# Binder changes at a helical face of ClpS

A methionine lies on a helix of the target, the adaptor protein ClpS core domain-containing protein from the Cyanobacteriota/Melainabacteria group. Valine, tyrosine and leucine continue the nonpolar surface around it, and glutamates line the edge. An 84-residue minibinder lays two helices against this site. All structures and binding effects described here come from calculation, and none is a laboratory measurement.

Target sequence: MSQEILEKTPDSAETKPYPNYRVLLLSDNHNTFEHIETCLTKHVPGMSRDKAHQLALKVRNDGVAVVWVGPKEVAEMYYELLKSEGLTVTIEPDI

Starting binder: DIARQRRLARRILRRLRRFIRRYEAELAKAKEAEEEEEDDEEAEEEDEEDEAYFRRLRRTLSEFYRFEKHLKRWLDSIDAAEAA

In silico complex, binder last:
């Protein structure tokens, strides 16, 4: 009688039952710094201009930056929104 | 461009409101169940799994409200700019 509620109960005490997801911005050759910064400040709550600029630099320098982290369903909505702006984005679990 | 942005924002907002209603209903159901089981002294080992589930529910709902506020403000600014 160990597992009665499978979908609500985690199997491991060390594993987070509902991991956060990262929204990743990736480098591409089409988007300007200005466009990236405008989209991030417009759509990501709490995103300052300074932070958006630092993230754009990180994408140029490292090829990738994390622009938002949180519940999966919310991350998917930010992904859709940023992708619709022409940004190159993906999501992944934040393990 | 502006019309496309408005259509997108409205589409996302509609989907978001469906999620909000679902999560609010789940949270309300959990509150009612908690009140009904308070007089049962022997059934109390559901704590950690249920608490993790309800914490996720509350956190997710909080982020949904934050996202909704942002979308509504953005739509208002689009409407104001076109009316001018």
């Amino acid at each position: 009688m160990s597992q009665e509620i499978l979908e609500k109960t985690p199997d491991s005490a060390e594993t987070k039952p509902y991991p956060n997801y990262r929204v990743l911005l990736l480098s591409d050759n089409h988007n300007t710094f200005e466009h990236i910064e405008t989209c991030l400040t417009k759509h990501v709550p709490g995103m300052s201009r300074d932070k958006a600029h630092q993230l754009a630099l990180k994408v140029r320098n490292d090829g990738v930056a994390v622009v938002w982290v949180g519940p999966k369903e919310v991350a998917e909505m930010y992904y859709e929104l940023l992708k619709s702006e022409g940004l190159t984005v993906t999501i992944e679990p934040d393990i | 461009d502006i019309a496309r942005q408005r259509r997108l924002a409205r589409r996302i907002l509609r989907r978001l409101r469906r999620f909000i209603r679902r999560y609010e209903a789940e949270l309300a159901k959990a509150k009612e169940a908690e009140e009904e089981e308070e007089d049962d002294e022997e059934a109390e080992e559901e704590d950690e799994e249920d608490e993790a589930y309800f914490r996720r529910l509350r956190r997710t709902l909080s982020e949904f409200y934050r996202f909704e506020k942002h979308l509504k403000r953005w739509l208002d600014s689009i409407d104001a700019a076109e009316a001018a």

That methionine is the target's M77. Every change is made in the binder, and each variant is compared with the template, the best design up to that point.

## R to I at position 66

R66, on the binder's second helix, rests against the target's loop residue P45. What does a branched hydrocarbon do here?

Result: Predicted affinity rises, and the variant becomes the template. I66 still touches P45. A compact nonpolar group probably suits the proline ring better than a long, charged one.

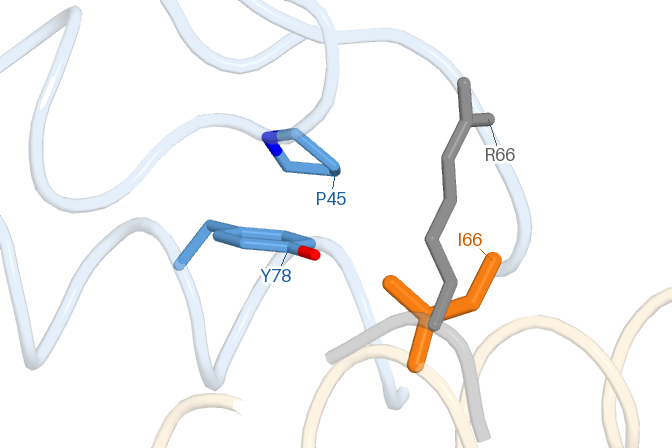
R to I at position 66 near target P45 and Y78, with the old side chain gray, the new one orange and target residues blue. In every panel, a dashed line is a polar contact in that particular model; the text goes by what most predictions agree on, which may be fewer bonds.

## I to M at position 66

I66 lies against target P45. How does the longer, unbranched methionine compare?

Result: The calculation disfavors it, so I66 stays. M66 reaches the same proline, but the binder's pose shifts. Nonpolar character alone seems insufficient, and isoleucine's shape or rigidity may matter.

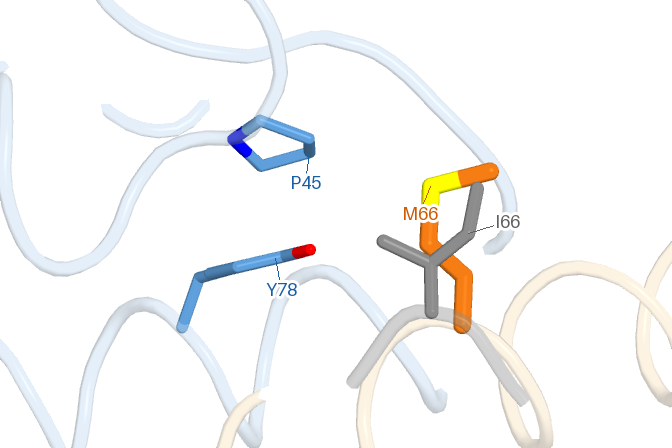
I to M at position 66, with target P45 and Y78.

## A to R at position 52

A52, on the second helix, has no steady contact with the target. Does a long, positive side chain make a difference?

Result: Predicted affinity is about the same, and A52 is retained. R52 finds no steady partner either. Binder R56 loses a hydrogen bond to target N20, apparently at little cost.

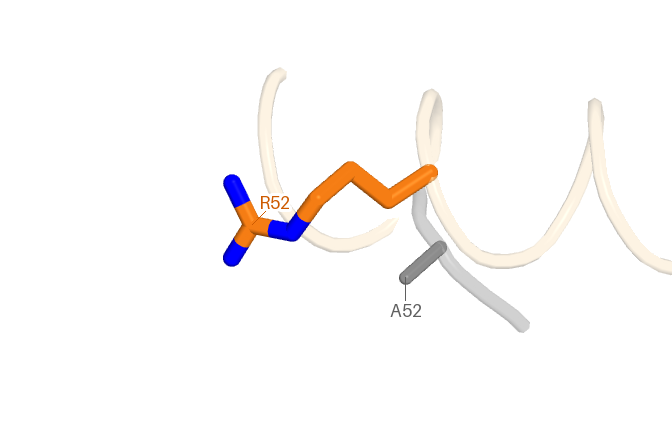
A to R at position 52, with no target residue close enough to draw.

## A to D at position 43 and T to I at position 60

On the second helix, A43 makes no steady target contact, while T60 touches target P71. What follows from adding a charge at one and removing a hydroxyl at the other?

Result: The predicted effect is strongly negative, and neither change is kept. D43 has no steady partner, and I60 still meets P71. Elsewhere, binder R4 and Y23 gain contacts, while binder F19, R56 and H70 lose their links to target E73, N20 and H43, respectively. The loss cannot be assigned to either change alone.

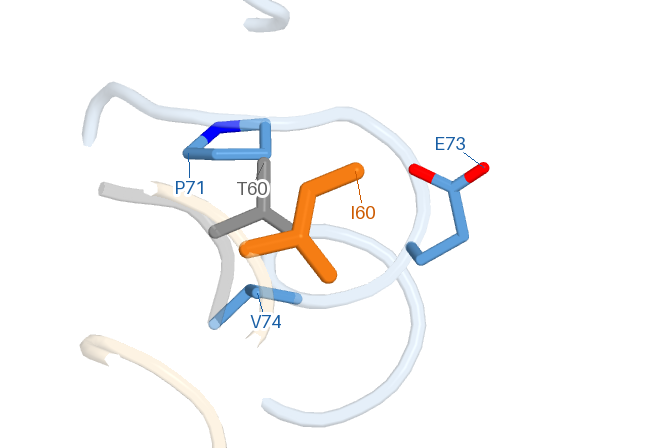
T to I at position 60, with target P71, E73 and V74.

## R to I at position 15

R15, on the first helix, lies against target M77 and forms a salt bridge with target E80. How does a purely nonpolar residue fare?

Result: Predicted affinity falls sharply, so R15 remains. I15 only grazes M77 and cannot pair with E80, and the binder's R56 hydrogen bond to target N20 also goes. Arginine probably serves twice here, with its stem on the methionine and its tip at the glutamate.

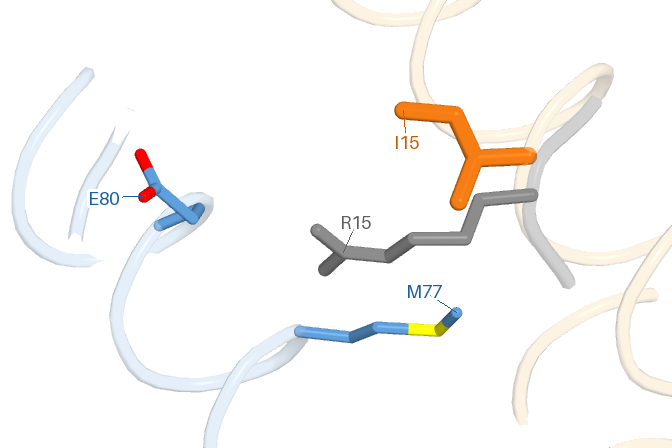
R to I at position 15, with target M77 and E80.

## F to K at position 67

F67, on the second helix, sits against target M77, Y78 and L81. What happens with lysine in its place?

Result: The variant is heavily disfavored by the calculation and is dropped. No reliable pose emerges, so its contacts are unknown. A likely cause is the cost of burying a charge among nonpolar side chains.

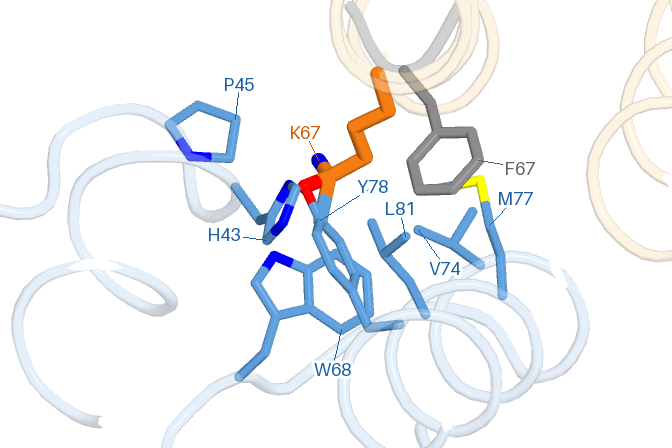
F to K at position 67, with target residues including V74, M77, Y78 and L81.

## L to M at position 16

L16, on the first helix, touches target M77. Does a more flexible side chain of similar size matter?

Result: The predicted effect is neutral, and the template keeps L16. M16 makes the same contact, suggesting that either nonpolar shape can cover this side of M77.

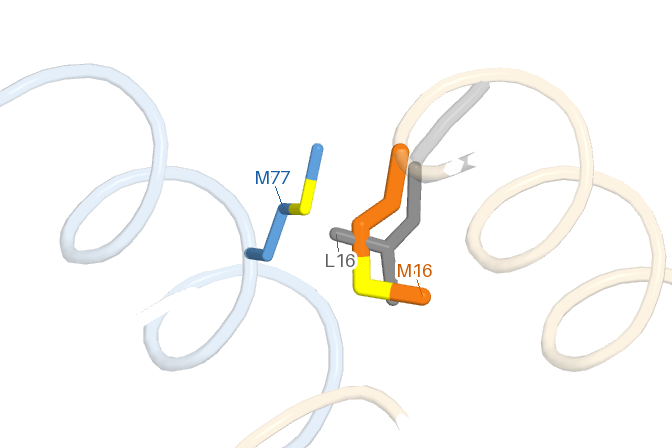
L to M at position 16, with target M77.

## F to Y at position 64

F64, on the second helix, nestles against target E73, V74 and M77. What is the effect of adding a hydroxyl to its ring?

Result: The change is predicted to weaken binding greatly, and F64 stays. The variant cannot be placed on the target with confidence. The hydroxyl may crowd a tight space or be buried without a hydrogen-bond partner.

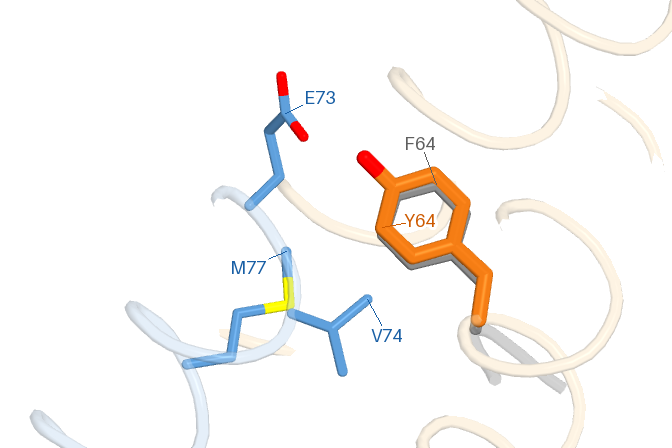
F to Y at position 64, with target E73, V74 and M77.

## Y to K at position 53

Y53, on the second helix, leans on the target's loop residue Y18. What does trading its ring for a charged chain do?

Result: Predicted affinity hardly moves, and Y53 is retained. K53 has no steady contact, and binder R56 loses its hydrogen bond to target N20. The pairing of tyrosines appears to contribute little.

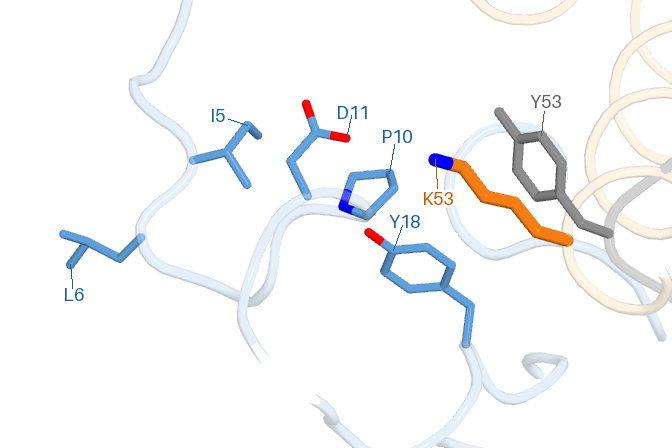
Y to K at position 53, with target Y18 and nearby I5, L6, P10 and D11.

## I to L at position 12

In the template, I12 on the first helix contacts target M77. Does moving the side chain's branch point matter?

Result: The calculation favors this variant, which becomes the template. The pose shifts, L12 reaches target M77, E80 and L81, and binder R11 gains a salt bridge with E80. Branching farther from the backbone may let the two helices settle together more comfortably.

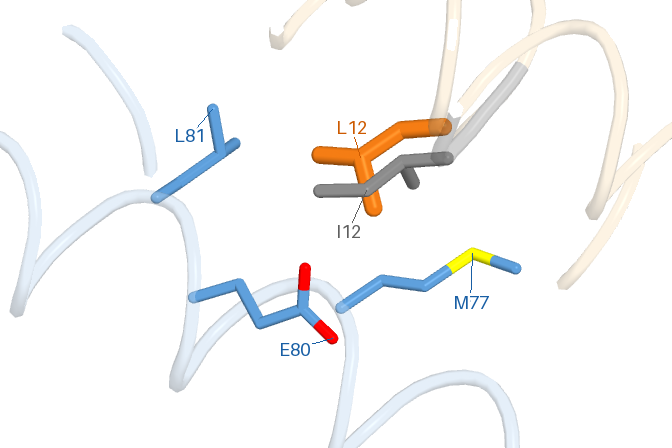
I to L at position 12, with target M77, E80 and L81.

## L to K at position 12 and F to L at position 67

L12 touches target M77, E80 and L81, while F67 covers target V74, M77, Y78 and L81. How does a charge at the first combine with a smaller side chain at the second?

Result: Predicted affinity is much lower, and both changes are discarded. K12 forms a salt bridge with E80, while binder R11 loses its own. L67 keeps only M77 and Y78, and binder H70 moves its hydrogen bond from target H43 to the backbone of target K42. Neither new residue reaches L81, so reduced nonpolar coverage is a plausible cause, though the two effects are not separated.

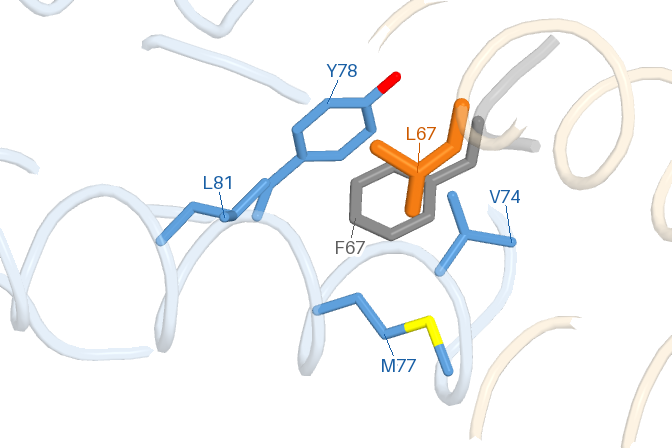
F to L at position 67, with target V74, M77, Y78 and L81.

## R to F at position 59 and T to I at position 60

On the second helix, R59 only brushes target N20, and T60 touches target P71. What do two nonpolar replacements do beside these loops?

Result: The pair is predicted to strengthen binding and enters the template. F59 lies on P71, I60 meets both P71 and target Y18, and binder Y23 and L57 also reach Y18. Some contacts fade, including binder I66 with target P45 and binder L12 with target L81. A broader nonpolar patch probably outweighs these losses. Neither change earns the credit alone, but I60 evidently need not be harmful, despite its earlier showing with D43.

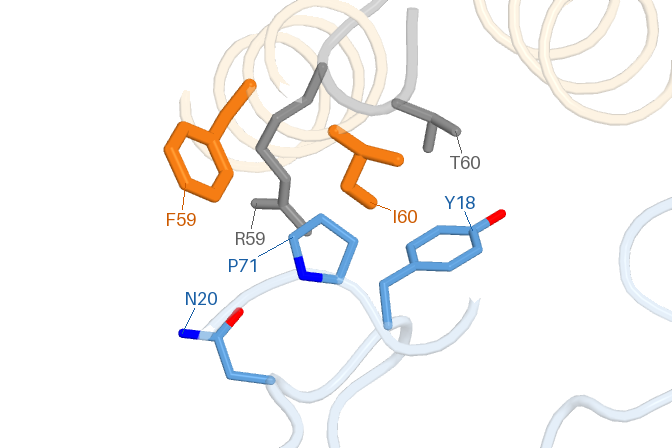
R to F at position 59 and T to I at position 60, with target Y18, N20 and P71.

## Q to K at position 5

Q5, early in the first helix, makes only glancing contact with target K42 and E85. What does a positive charge do here?

Result: Predicted affinity is essentially unchanged, so Q5 stays. K5 forms a salt bridge with E85, but at the rim of an interface, competition from water can leave such a pair worth little.

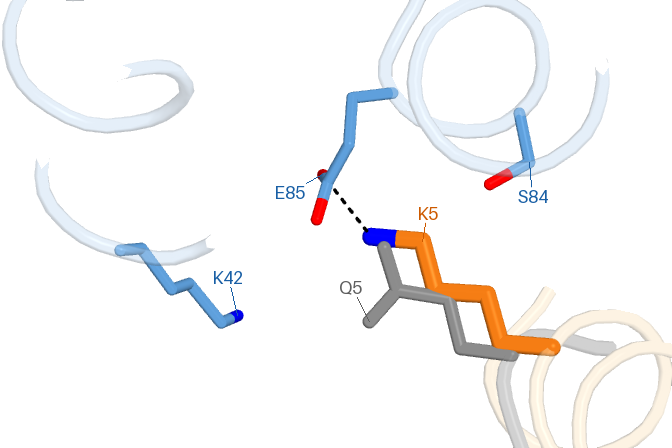
Q to K at position 5, with target K42, S84 and E85.

## F to V at position 67

F67 spans target V74, M77, Y78 and L81. How does a much smaller nonpolar residue compare?

Result: The calculation rates the two about equally, and F67 is retained. V67 touches only V74 and Y78. Binder L12 picks up target E80 and L81, and binder R15 pairs with target E76, while binder R11 loses its bridge to E80. These adjustments may compensate. Taken with the lysine variant, this suggests that nonpolar character matters more here than an aromatic ring.

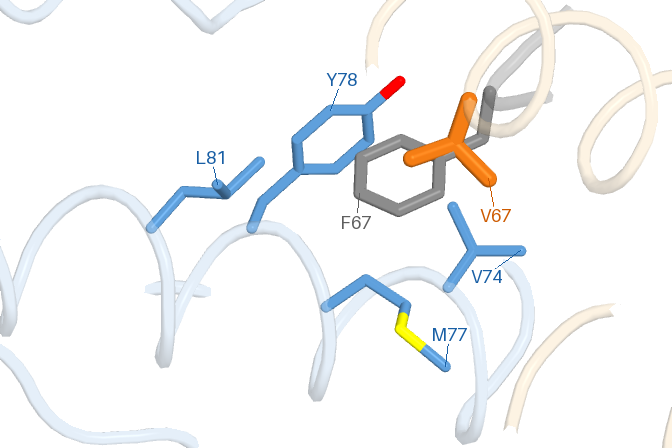
F to V at position 67, with target V74, M77, Y78 and L81.

## Y to K at position 53

Y53 still rests on target Y18, which binder Y23, L57 and I60 now also touch. What does lysine do in this setting?

Result: The predicted effect is again neutral, and the template keeps Y53. K53 just skims Y18, which supports the view that this contact is dispensable.

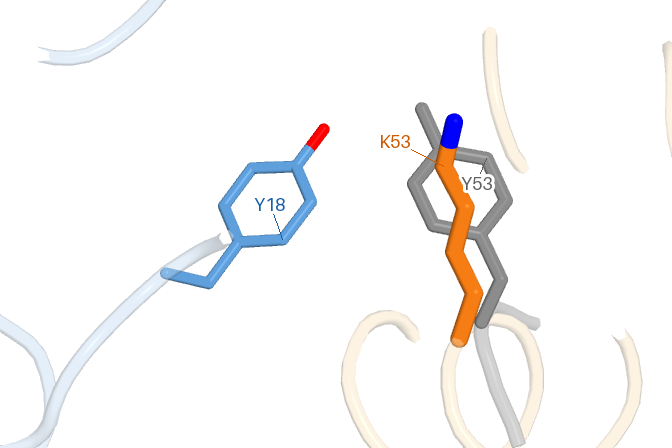
Y to K at position 53, with target Y18.

## F to V at position 64

F64 now contacts target E73 and V74. What follows from shrinking it to valine?

Result: Predicted affinity falls, so F64 remains. V64 scarcely reaches V74, and contacts gained by binder L12, R15 and I66 do not make up the difference. With tyrosine also disfavored, the position seems to need bulk without a polar tip.

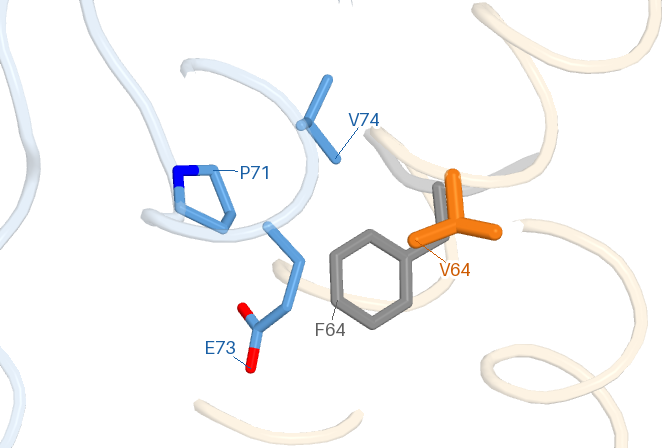
F to V at position 64, with target P71, E73 and V74.

## L to W at position 12

In the current template, L12 touches target M77. How does a large double ring fare here?

Result: The predicted effect is strongly negative, and L12 stays. W12 contacts target M77, E80 and L81, and binder I66 regains target P45. However, binder R11 loses its salt bridge to E80, and binder H70 its hydrogen bond to target H43. The bulky ring may keep the binder from seating well, even while touching more residues.

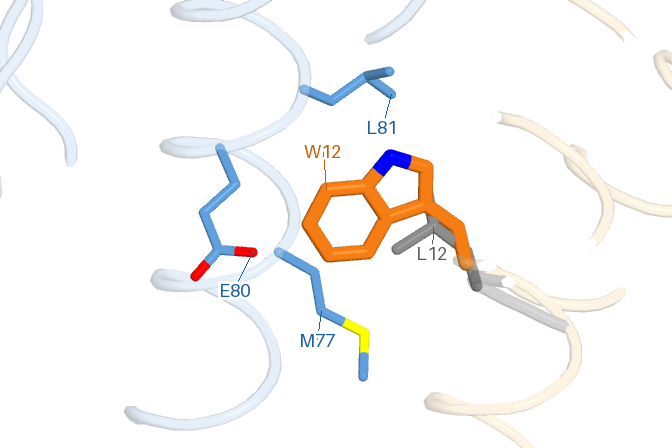
L to W at position 12, with target M77, E80 and L81 and the old binder laid onto the new pose.

## What this target wants from a binder

The best design carries four changes: I to L at position 12, R to F at position 59, T to I at position 60 and R to I at position 66. Its predicted affinity is much higher than that of the starting binder, and its interface is modelled with confidence.

Final binder: DIARQRRLARRLLRRLRRFIRRYEAELAKAKEAEEEEEDDEEAEEEDEEDEAYFRRLRFILSEFYIFEKHLKRWLDSIDAAEAA

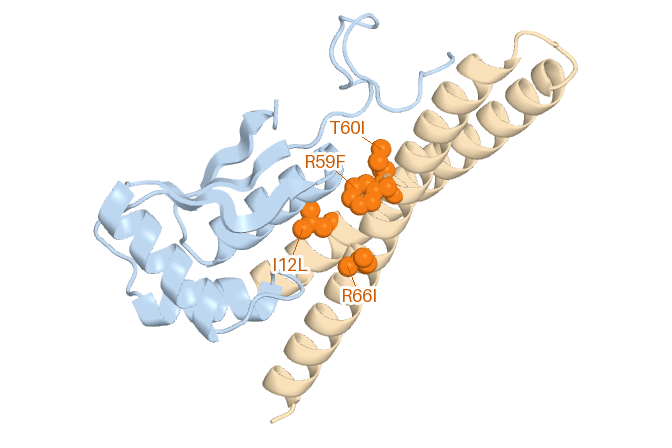
The whole final complex, with the target pale blue, the binder pale orange and side chains that differ from the start as orange spheres.

The predictions favor nonpolar coverage of target V74, M77, Y78 and L81, with side chains sized to fit. In the binder, that means leucine at 12, leucine or methionine at 16, phenylalanine at 64, and phenylalanine or valine at 67. Binder F19 and W74 extend this surface, though neither was varied.

Toward the target's loops, the calculation favors binder F59 and I60 as a pair over target P71 and Y18. It also prefers isoleucine at 66, although that residue's contact with target P45 does not persist in the final model. At the acidic edge, it favors binder R15, which joins binder R11 in pairing with target E80. Binder positions 5, 52 and 53 appear tolerant of the positive residues tried.

The predictions argue against lysine at 67, tyrosine or valine at 64, tryptophan at 12 and giving up the arginine at 15. They reward fit and matching chemistry, and an added contact or salt bridge does not by itself raise predicted affinity.